Mutating an antibody Fv against expansin

The target was an expansin from Solanales.

Target sequence: MAQPAWEKIGIYKGGIVPVLYKRVPCKKKHGVRFTINGRDYFELVLVSNVGGAGSVQSVQIKGSNTNWLTMSRNWGATFQSNAYLDGQSISFKVTTTDGVTKTFLNVVPSGWKFGQTFSSHTQF

Starting Fv, with VH and VL each numbered sequentially: VH: QVQLQQSGPGLVKPSQTLSLTCTVAGGSSSFNYDLYSWIRQPAGKGLEWIGRIAGEGHSNYNPSLKSRVTISVDTSKNQFSLRLSSVTAEDTAVYYCARDSPDIRSFTPKTAVWGKGTTVTVSS VL: AIRMTQSPSSLSASVGDRVTITCQASQDISDRLNWYQQKPGKAPKLLIYVADRLQTGVPSRFSGSGFGTDFTFTISSLQPEDIATYYCQQRGSEHVTFGQGTKLEIK

Folding the sequences together gives this model.
């Protein structure tokens, strides 16, 4: 599966960060990205720009005020949490289908809003 | 249609722990994708939210009750439970369980399904 | 915790009247307000969610409006079966609170 490449376009305070990507035969990779959709206590997180095998097996989510929580897959690389995470920084643990797990601490800052995409500096 | 079936004692002595269980039956919704709540209502009075739990195990409690409340899930039985410790006569009420299922397409909560209620009396 | 002030606490009206009930939140909750109907001896029933959306199966005479701190629930033409207590509920924070309720009676 060819993954869209997405470049970090900045850190926004309370704003919408547009998801920008292009289909490129690129020789370098950028970090794993997290798009936070939903409303209130309902989070749908798309995990994108995943290198290596490119397939996500499981995801855990953690708010700054929560323990690690196992997310439920909705489809593809979109995962759901029903934890209240507003106003909290958010971390992820992503396991790819080859069994590799990487941790993305506080990749989402506490000022996040639904609809935003956040890039990490970590890749598989 | 999803139905909520409540069980538990109607009479509890002061200083003991009130324990109620709610079983989610019917419907096509997955237990792990929803939120589950406990609400109570003293006779002739208004509704008081006790707390909620997500299917993934994350809970939030009314601050006035937090020191005495535990809400838990048993996903293998499609059940969630309320424990309220150190009860007094002020805990006499009808106790309701309830469920929310977010609409994935609009990200809007669509339904709260309510149990029929359990009348709990705290008396010597 | 967000306090919800619901007005009036009781209301008497005739069949066919327009009925209005208000809720005021102690802080901005955006559109995160629901309205419930509770008939004696029954569990509450959701009528309106996210301030102004009608729950499936609820008659169109029921409506809601508002944003921020001030919210209104309206019955455009009161029917005999609308005798109930009505509650607003805020979900704008991690803790949920209800208004104290409005008892609606038919004259």
């Amino acid at each position: 599966m060819a993954q869209p490449a997405w470049e970090k376009i900045g850190i926004y305070k309370g704003g919408i960060v547009p998801v920008l990507y292009k289909r490129v035969p690129c020789k370098k990779k950028h970090g794993v990205r997290f798009t936070i959709n939903g409303r209130d206590y309902f989070e749908l997180v798309l995990v994108s720009n995943v290198g290596g095998a490119g397939s996500v097996q499981s995801v855990q989510i953690k708010g700054s005020n929560t323990n690690w929580l196992t997310m439920s897959r909705n489809w593809g690389a979109t995962f759901q949490s029903n934890a209240y995470l507003d106003g909290q920084s958010i971390s992820f643990k992503v396991t790819t289908t080859d069994g590799v797990t990487k941790t993305f601490l506080n990749v989402v800052p506490s000022g996040w809003k639904f609809g935003q995409t956040f890039s990490s500096h970590t890749q598989f | 249609q999803v139905q909520l079936q409540q069980s538990g004692p109607g009479l509890v002595k002061p200083s003991q722990t009130l324990s109620l269980t709610c079983t989610v039956a019917g419907g096509s919704s997955s237990f792990n994708y929803d939120l589950y709540s406990w609400i109570r209502q003293p006779a002739g009075k208004g509704l008081e939210w006790i707390g909620r739990i997500a299917g993934e195990g994350h809970s939030n409690y009314n601050p006035s009750l937090k020191s005495r409340v535990t809400i838990s899930v048993d996903t293998s039985k499609n059940q969630f439970s309320l424990r309220l410790s150190s009860v007094t006569a002020e805990d006499t009420a009808v106790y309701y369980c309830a469920r929310d299922s977010p609409d994935i397409r609009s990200f809007t909560p669509k339904t709260a399904v309510w149990g029929k209620g359990t009348t709990v009396t705290v008396s010597s | 915790a967000i306090r919800m002030t619901q007005s009036p606490s009781s209301l008497s009206a005739s069949v066919g009247d327009r009925v209005t009930i208000t809720c005021q939140a102690s802080q901005d909750i955006s559109d995160r307000l629901n309205w419930y109907q509770q008939k004696p001896g029954k569990a509450p029933k959701l009528l309106i969610y996210v301030a102004d959306r009608l729950q499936t199966g609820v008659p169109s005479r029921f409506s809601g409006s508002g944003f921020g701190t001030d919210f209104t629930f309206t019955i455009s033409s009161l029917q005999p079966e609308d005798i109930a207590t009505y509650y607003c509920q805020q979900r704008g924070s991690e803790h949920v609170t209800f208004g104290q309720g409005t008892k609606l009676e038919i004259k």

All structures and binding outcomes described here were estimated by computation, and none was measured.

1. The first candidate paired VL S93->G with VL E94->K, and the predicted effect was positive. Serine had only grazed target Y84, whereas glycine made a backbone hydrogen bond to target Y41, perhaps because it allows more backbone conformations. Lysine lay against target Y84, as glutamate had. Either mutation could have supplied the gain, and both were carried forward.

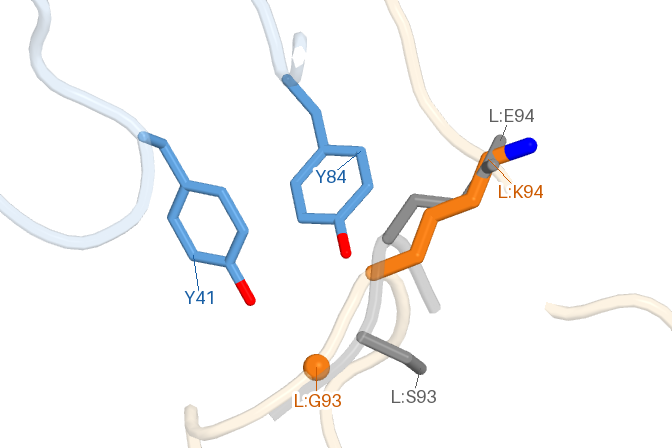
VL S93->G and VL E94->K near target Y41 and Y84, with old side chains gray, new ones orange and target residues blue. Throughout, dashed lines are the polar contacts of just the one model drawn; the text counts only contacts that most of the models share.

2. VH R52->K with VL R91->Y was strongly disfavored by the calculation relative to the best design so far. VH R52 had rested against target Y41, and VL R91 had brushed target D40 and Y41. The candidate could not be placed reliably on the target, so its contacts offered no explanation.

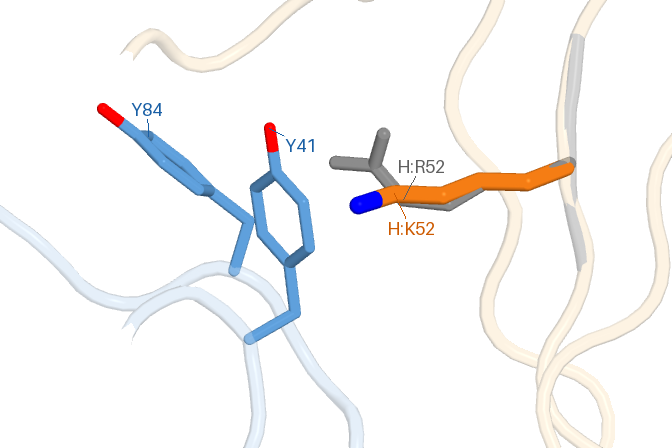
VH R52->K, overlaid on the earlier pose, near target Y41 and Y84.

3. VH Y33->L gave a far poorer predicted binder. Tyrosine had lain across target S72, R73 and Q80 and hydrogen-bonded to the R73 backbone. Leucine kept the Q80 contact and the main-chain bonds to target Q80 and N82, but its shorter, nonpolar side chain could not bond to R73, a likely cause of the drop. VH E56 also lost its bond to target S81, and VH H58 its contact with target T66.

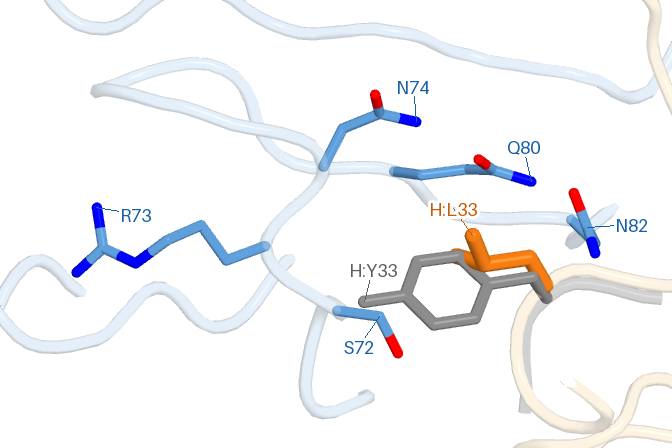
VH Y33->L beside target S72, R73, Q80 and N82.

4. With VL R91->S and VL G93->D, the Fv was expected to be a much weaker binder. The mutations replaced an arginine at the edge of target D40 and Y41 and the glycine bonded to Y41. No dependable pose emerged, so an unfavorable shift toward negative charge near target D40 was only a possibility.

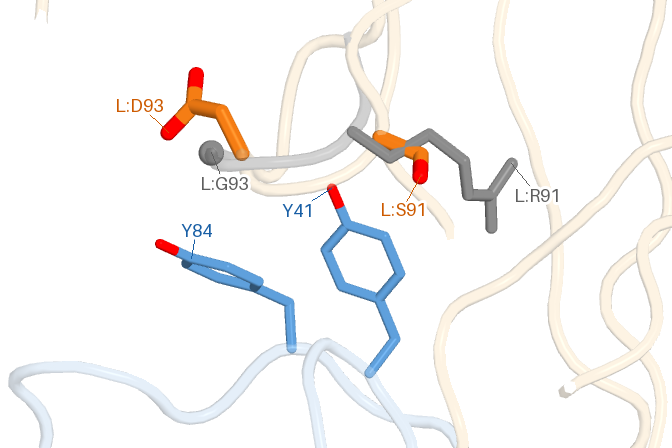
VL R91->S and VL G93->D, overlaid on the earlier pose, near target Y41 and Y84.

5. VL R91->L plus VL K94->I was far inferior by the score. Leucine kept only a glancing contact with target Y41, losing arginine's light touch on target D40. Isoleucine skimmed target Y41 and Y84, where lysine had packed against Y84. Shorter, branched hydrocarbons may have suited this polar, aromatic patch poorly.

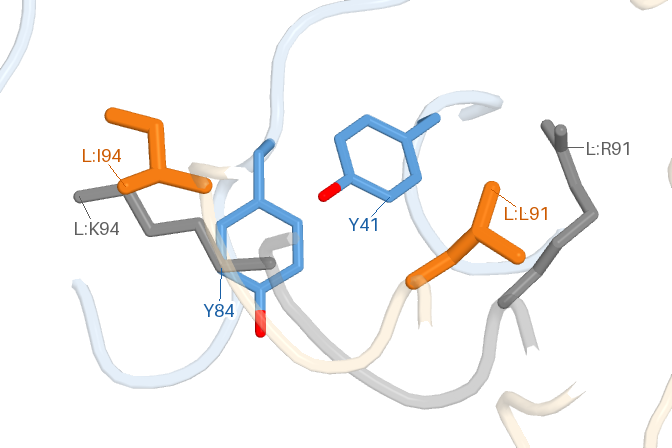
VL R91->L and VL K94->I beside target Y41 and Y84.

6. For VH N60->K with VL R32->E, the predicted effect was strongly negative. VH N60 had scarcely reached target Y84, while VL R32 had formed a salt bridge with target D40 despite lying near the positive target R39. Glutamate would be expected to repel D40, but the modelled placement was too uncertain to confirm this, and the VH mutation may have contributed.

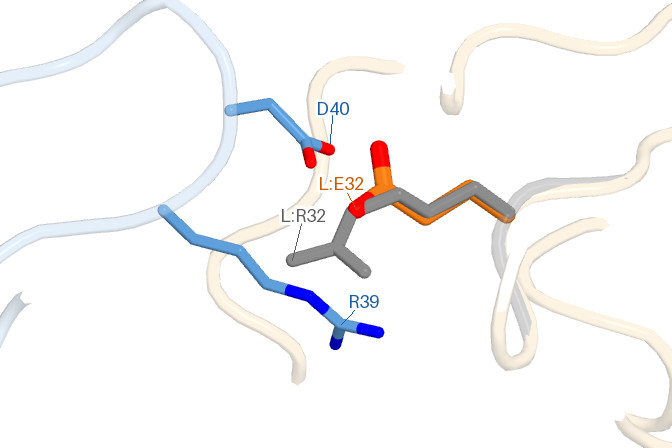
VL R32->E, overlaid on the earlier pose, near target R39 and D40.

7. Combining VH S106->F with the reversion VL K94->E produced a much poorer predicted binder. Phenylalanine grazed target R39, where serine had made no steady contact. Glutamate still met target Y84 and added a backbone bond to target Y41. The cost may have arisen elsewhere: VH L35 lost its packing against target Y41, and VH E56 lost its contact with target L69 and its bond to the target N82 backbone.

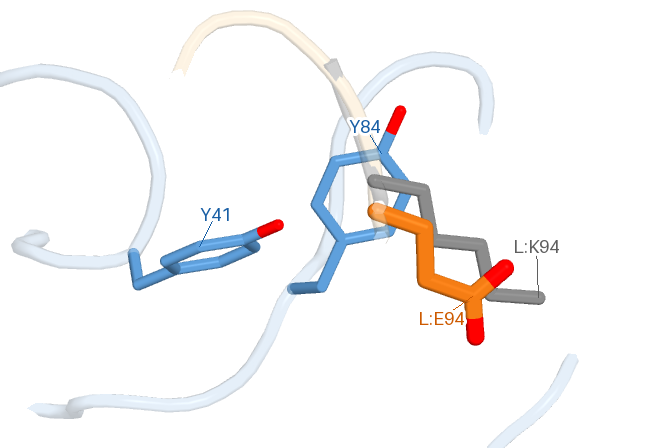
VL K94->E next to target Y41 and Y84.

8. VH R52->T together with VL K94->P was heavily disfavored by the calculation. Proline preserved the contact with target Y84, but threonine, apparently too short, gave up arginine's packing against target Y41. That loss was a plausible cause, although proline could also have constrained its loop.

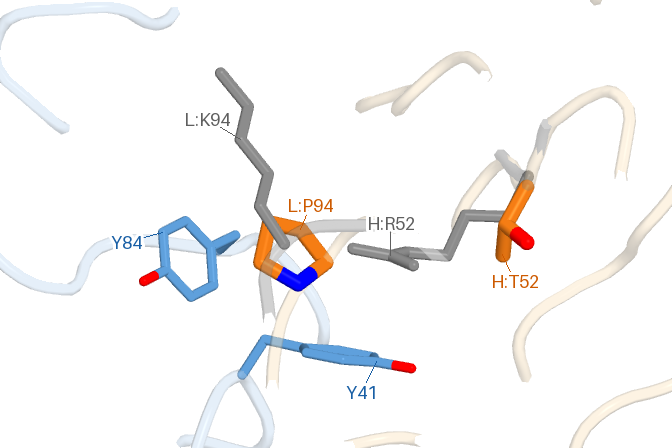
VH R52->T and VL K94->P near target Y41 and Y84, with the old binder overlaid on the new pose.

9. The single mutation VH H58->I was inferior by the score. Histidine had spanned target T66, L69 and A83, while isoleucine reached only A83. The flat, polar ring probably covered this loop surface better, and new packing between VL R91 and target Y41 did not make up the difference.

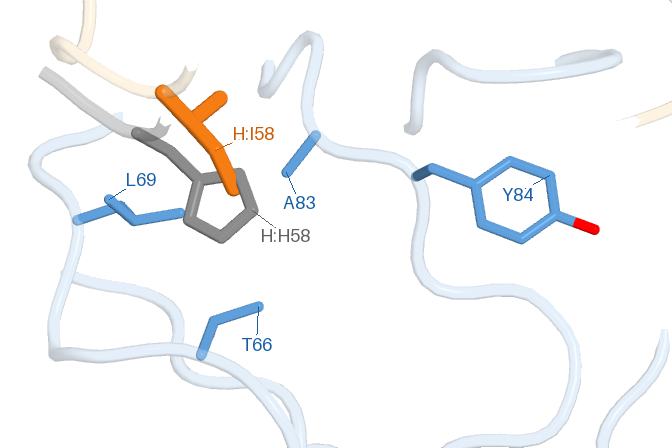
VH H58->I among target T66, L69, A83 and Y84.

10. VH L35->S was favored by the calculation. Leucine had pressed against target Y41 and N82, which serine hardly touched. However, VH R52 gained a hydrogen bond to the target N82 backbone, VH E56 settled against N82, and VH D100 regained its original bond to target Y41. The smaller side chain may have let its neighbors approach more closely. This candidate became the best design so far.

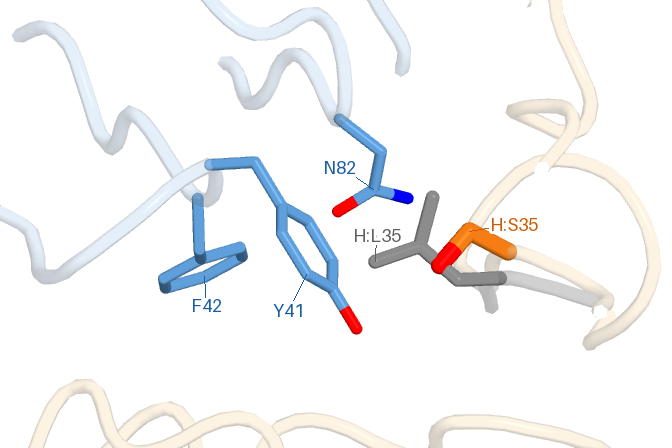
VH L35->S beside target Y41, F42 and N82.

11. The candidate carrying VH A54->Q and VH E56->P was expected to be a far weaker binder. Alanine had sat against target N82, and glutamate had contacted target L69, S81 and N82, hydrogen-bonding to the last two. Proline's side chain cannot make those bonds, and glutamine may have crowded the site, but there was no reliable pose to check either idea.

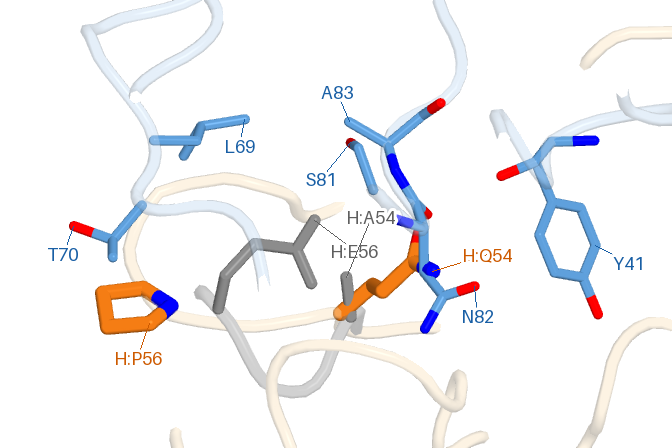
VH A54->Q and VH E56->P, overlaid on the earlier pose, near target L69, S81 and N82.

12. VL R32->K with VL R91->Y had a negative predicted effect. Lysine preserved the salt bridge to target D40. Tyrosine only brushed target R39, D40 and Y41, losing arginine's packing and hydrogen bond with Y41, and VH D100 lost its bond to that residue too. New backbone bonds from VL G93 and K94 to target Y41 apparently did not compensate.

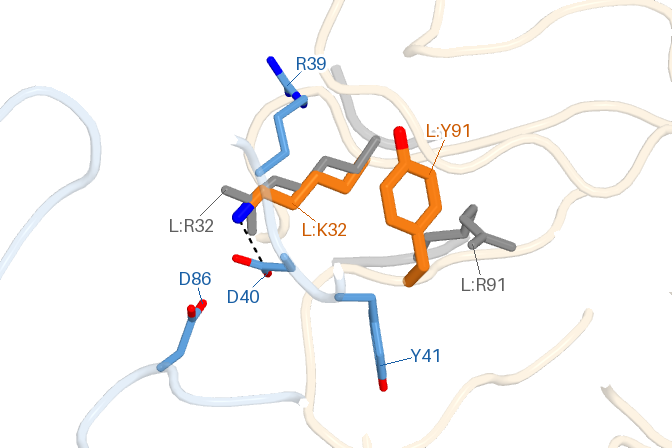
VL R32->K and VL R91->Y around target R39, D40 and Y41.

13. VH Y33->R left the score essentially unchanged and was not adopted. Arginine gave up tyrosine's packing against target S72 and R73, and VH I104 lost contact with target F42. The hydrogen bond to the target R73 backbone survived, as did the interactions with target Q80 and N82. Compared with the leucine result, this suggested that a long hydrogen-bond donor mattered more than an aromatic ring.

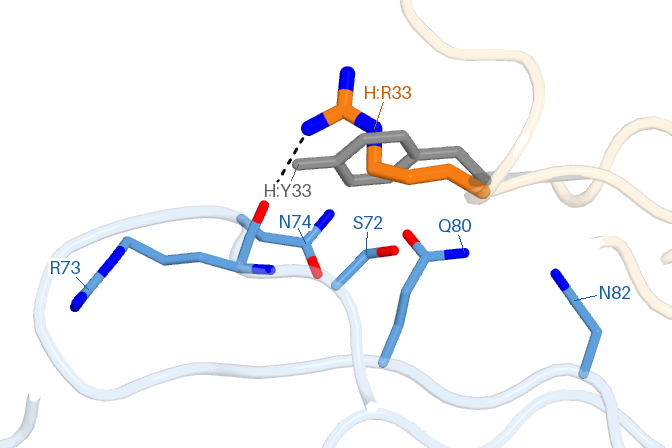
VH Y33->R alongside target S72, R73, Q80 and N82.

14. At the same position, VH Y33->E made a far poorer predicted binder. Like leucine, glutamate kept the interactions with target Q80 and N82 but lost those with S72 and R73. Its carboxylate cannot donate a hydrogen bond, which fitted the proposed need for a donor. Target Y41 also lost its bonds to VH D100 and VL R91 and its contact with VH P109.

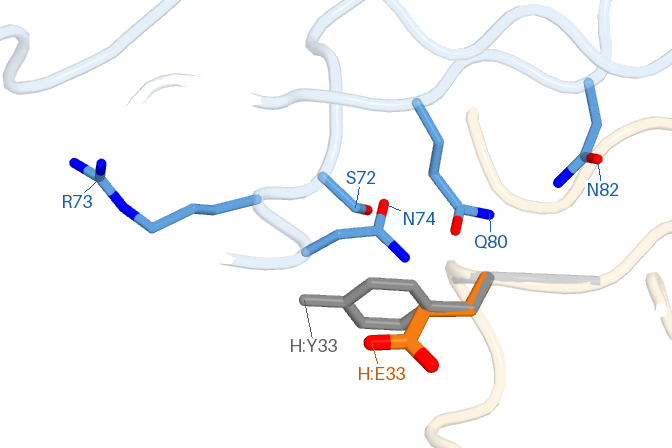
VH Y33->E near target S72, R73, Q80 and N82.

15. VH A54->D paired with VL R32->T was sharply disfavored by the calculation. A charged group replaced the small alanine beside target N82, and a neutral residue replaced the salt-bridge partner of target D40. Either could have been costly, and no trustworthy pose was available to distinguish them.

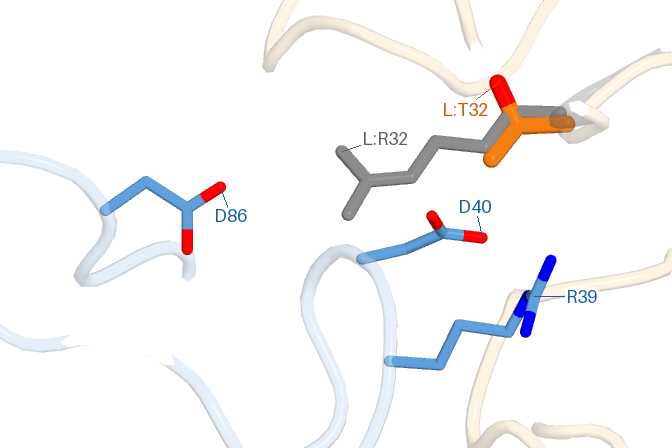
VL R32->T, overlaid on the earlier pose, near target R39, D40 and D86.

16. VH I104->L with VH F107->L yielded a better predicted binder, and both were kept. VH L104 stayed against target F42 but left W75. VH L107 retained target G38 and F42, gave up N37 and L44, and formed a backbone-to-backbone hydrogen bond with target R39, against which VH T108 now packed. A closer fit of the loop along R39 may have outweighed the lost packing, though neither mutation was tested alone.

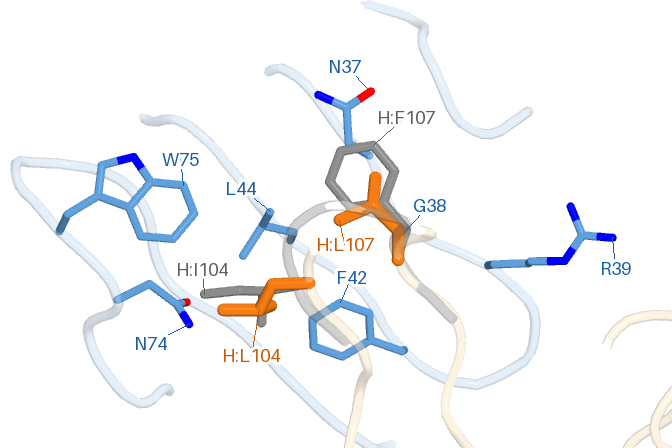
VH I104->L and VH F107->L among target N37, G38, R39, F42, L44 and W75.

The best design overall was candidate 16, which carried VH L35->S, I104->L and F107->L together with VL S93->G and E94->K. It was far superior to the starting Fv by the score, and its interface was predicted with confidence.

Final sequence: VH: QVQLQQSGPGLVKPSQTLSLTCTVAGGSSSFNYDSYSWIRQPAGKGLEWIGRIAGEGHSNYNPSLKSRVTISVDTSKNQFSLRLSSVTAEDTAVYYCARDSPDLRSLTPKTAVWGKGTTVTVSS VL: AIRMTQSPSSLSASVGDRVTITCQASQDISDRLNWYQQKPGKAPKLLIYVADRLQTGVPSRFSGSGFGTDFTFTISSLQPEDIATYYCQQRGGKHVTFGQGTKLEIK

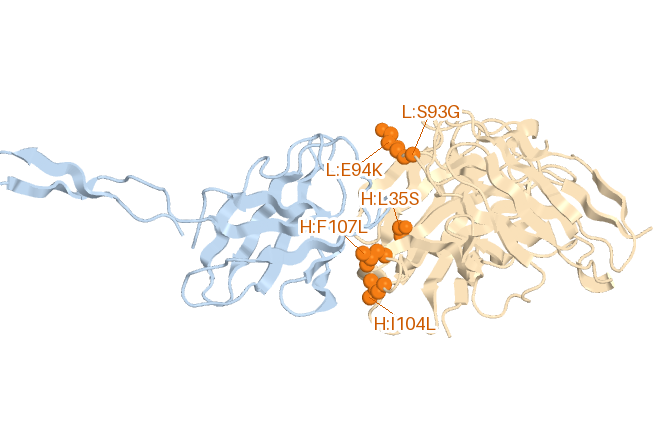
The whole final complex, with the target pale blue, the binder pale orange and side chains that differ from the start as orange spheres.

The predictions favored a binder that engaged two stretches of this target, G38 to F42 and Q80 to Y84. In the first, target Y41 took hydrogen bonds from VH D100 and VL R91 and packing from VH R52 and P109. Target R39 and D40 paired with opposite charges at VL D31 and R32, while target F42 met the nonpolar VH P102, L104, L107 and P109. Along the second, the small VH A54 and the hydrogen-bonding VH R52 and E56 surrounded target N82, the VH H58 ring covered target A83 and nearby T66 and L69, and VL K94 lay against target Y84.

The calculation also favored a long hydrogen-bond donor, tyrosine or arginine, at VH 33 to reach the target R73 backbone, a small serine at VH 35, and glycine with lysine at VL 93 and 94. It argued against leucine or glutamate at VH 33 and isoleucine at VH 58. Less certainly, because the mutations came in pairs, it argued against replacing VH R52, A54 or E56 or VL R91 or K94, and against removing the positive charge at VL 32.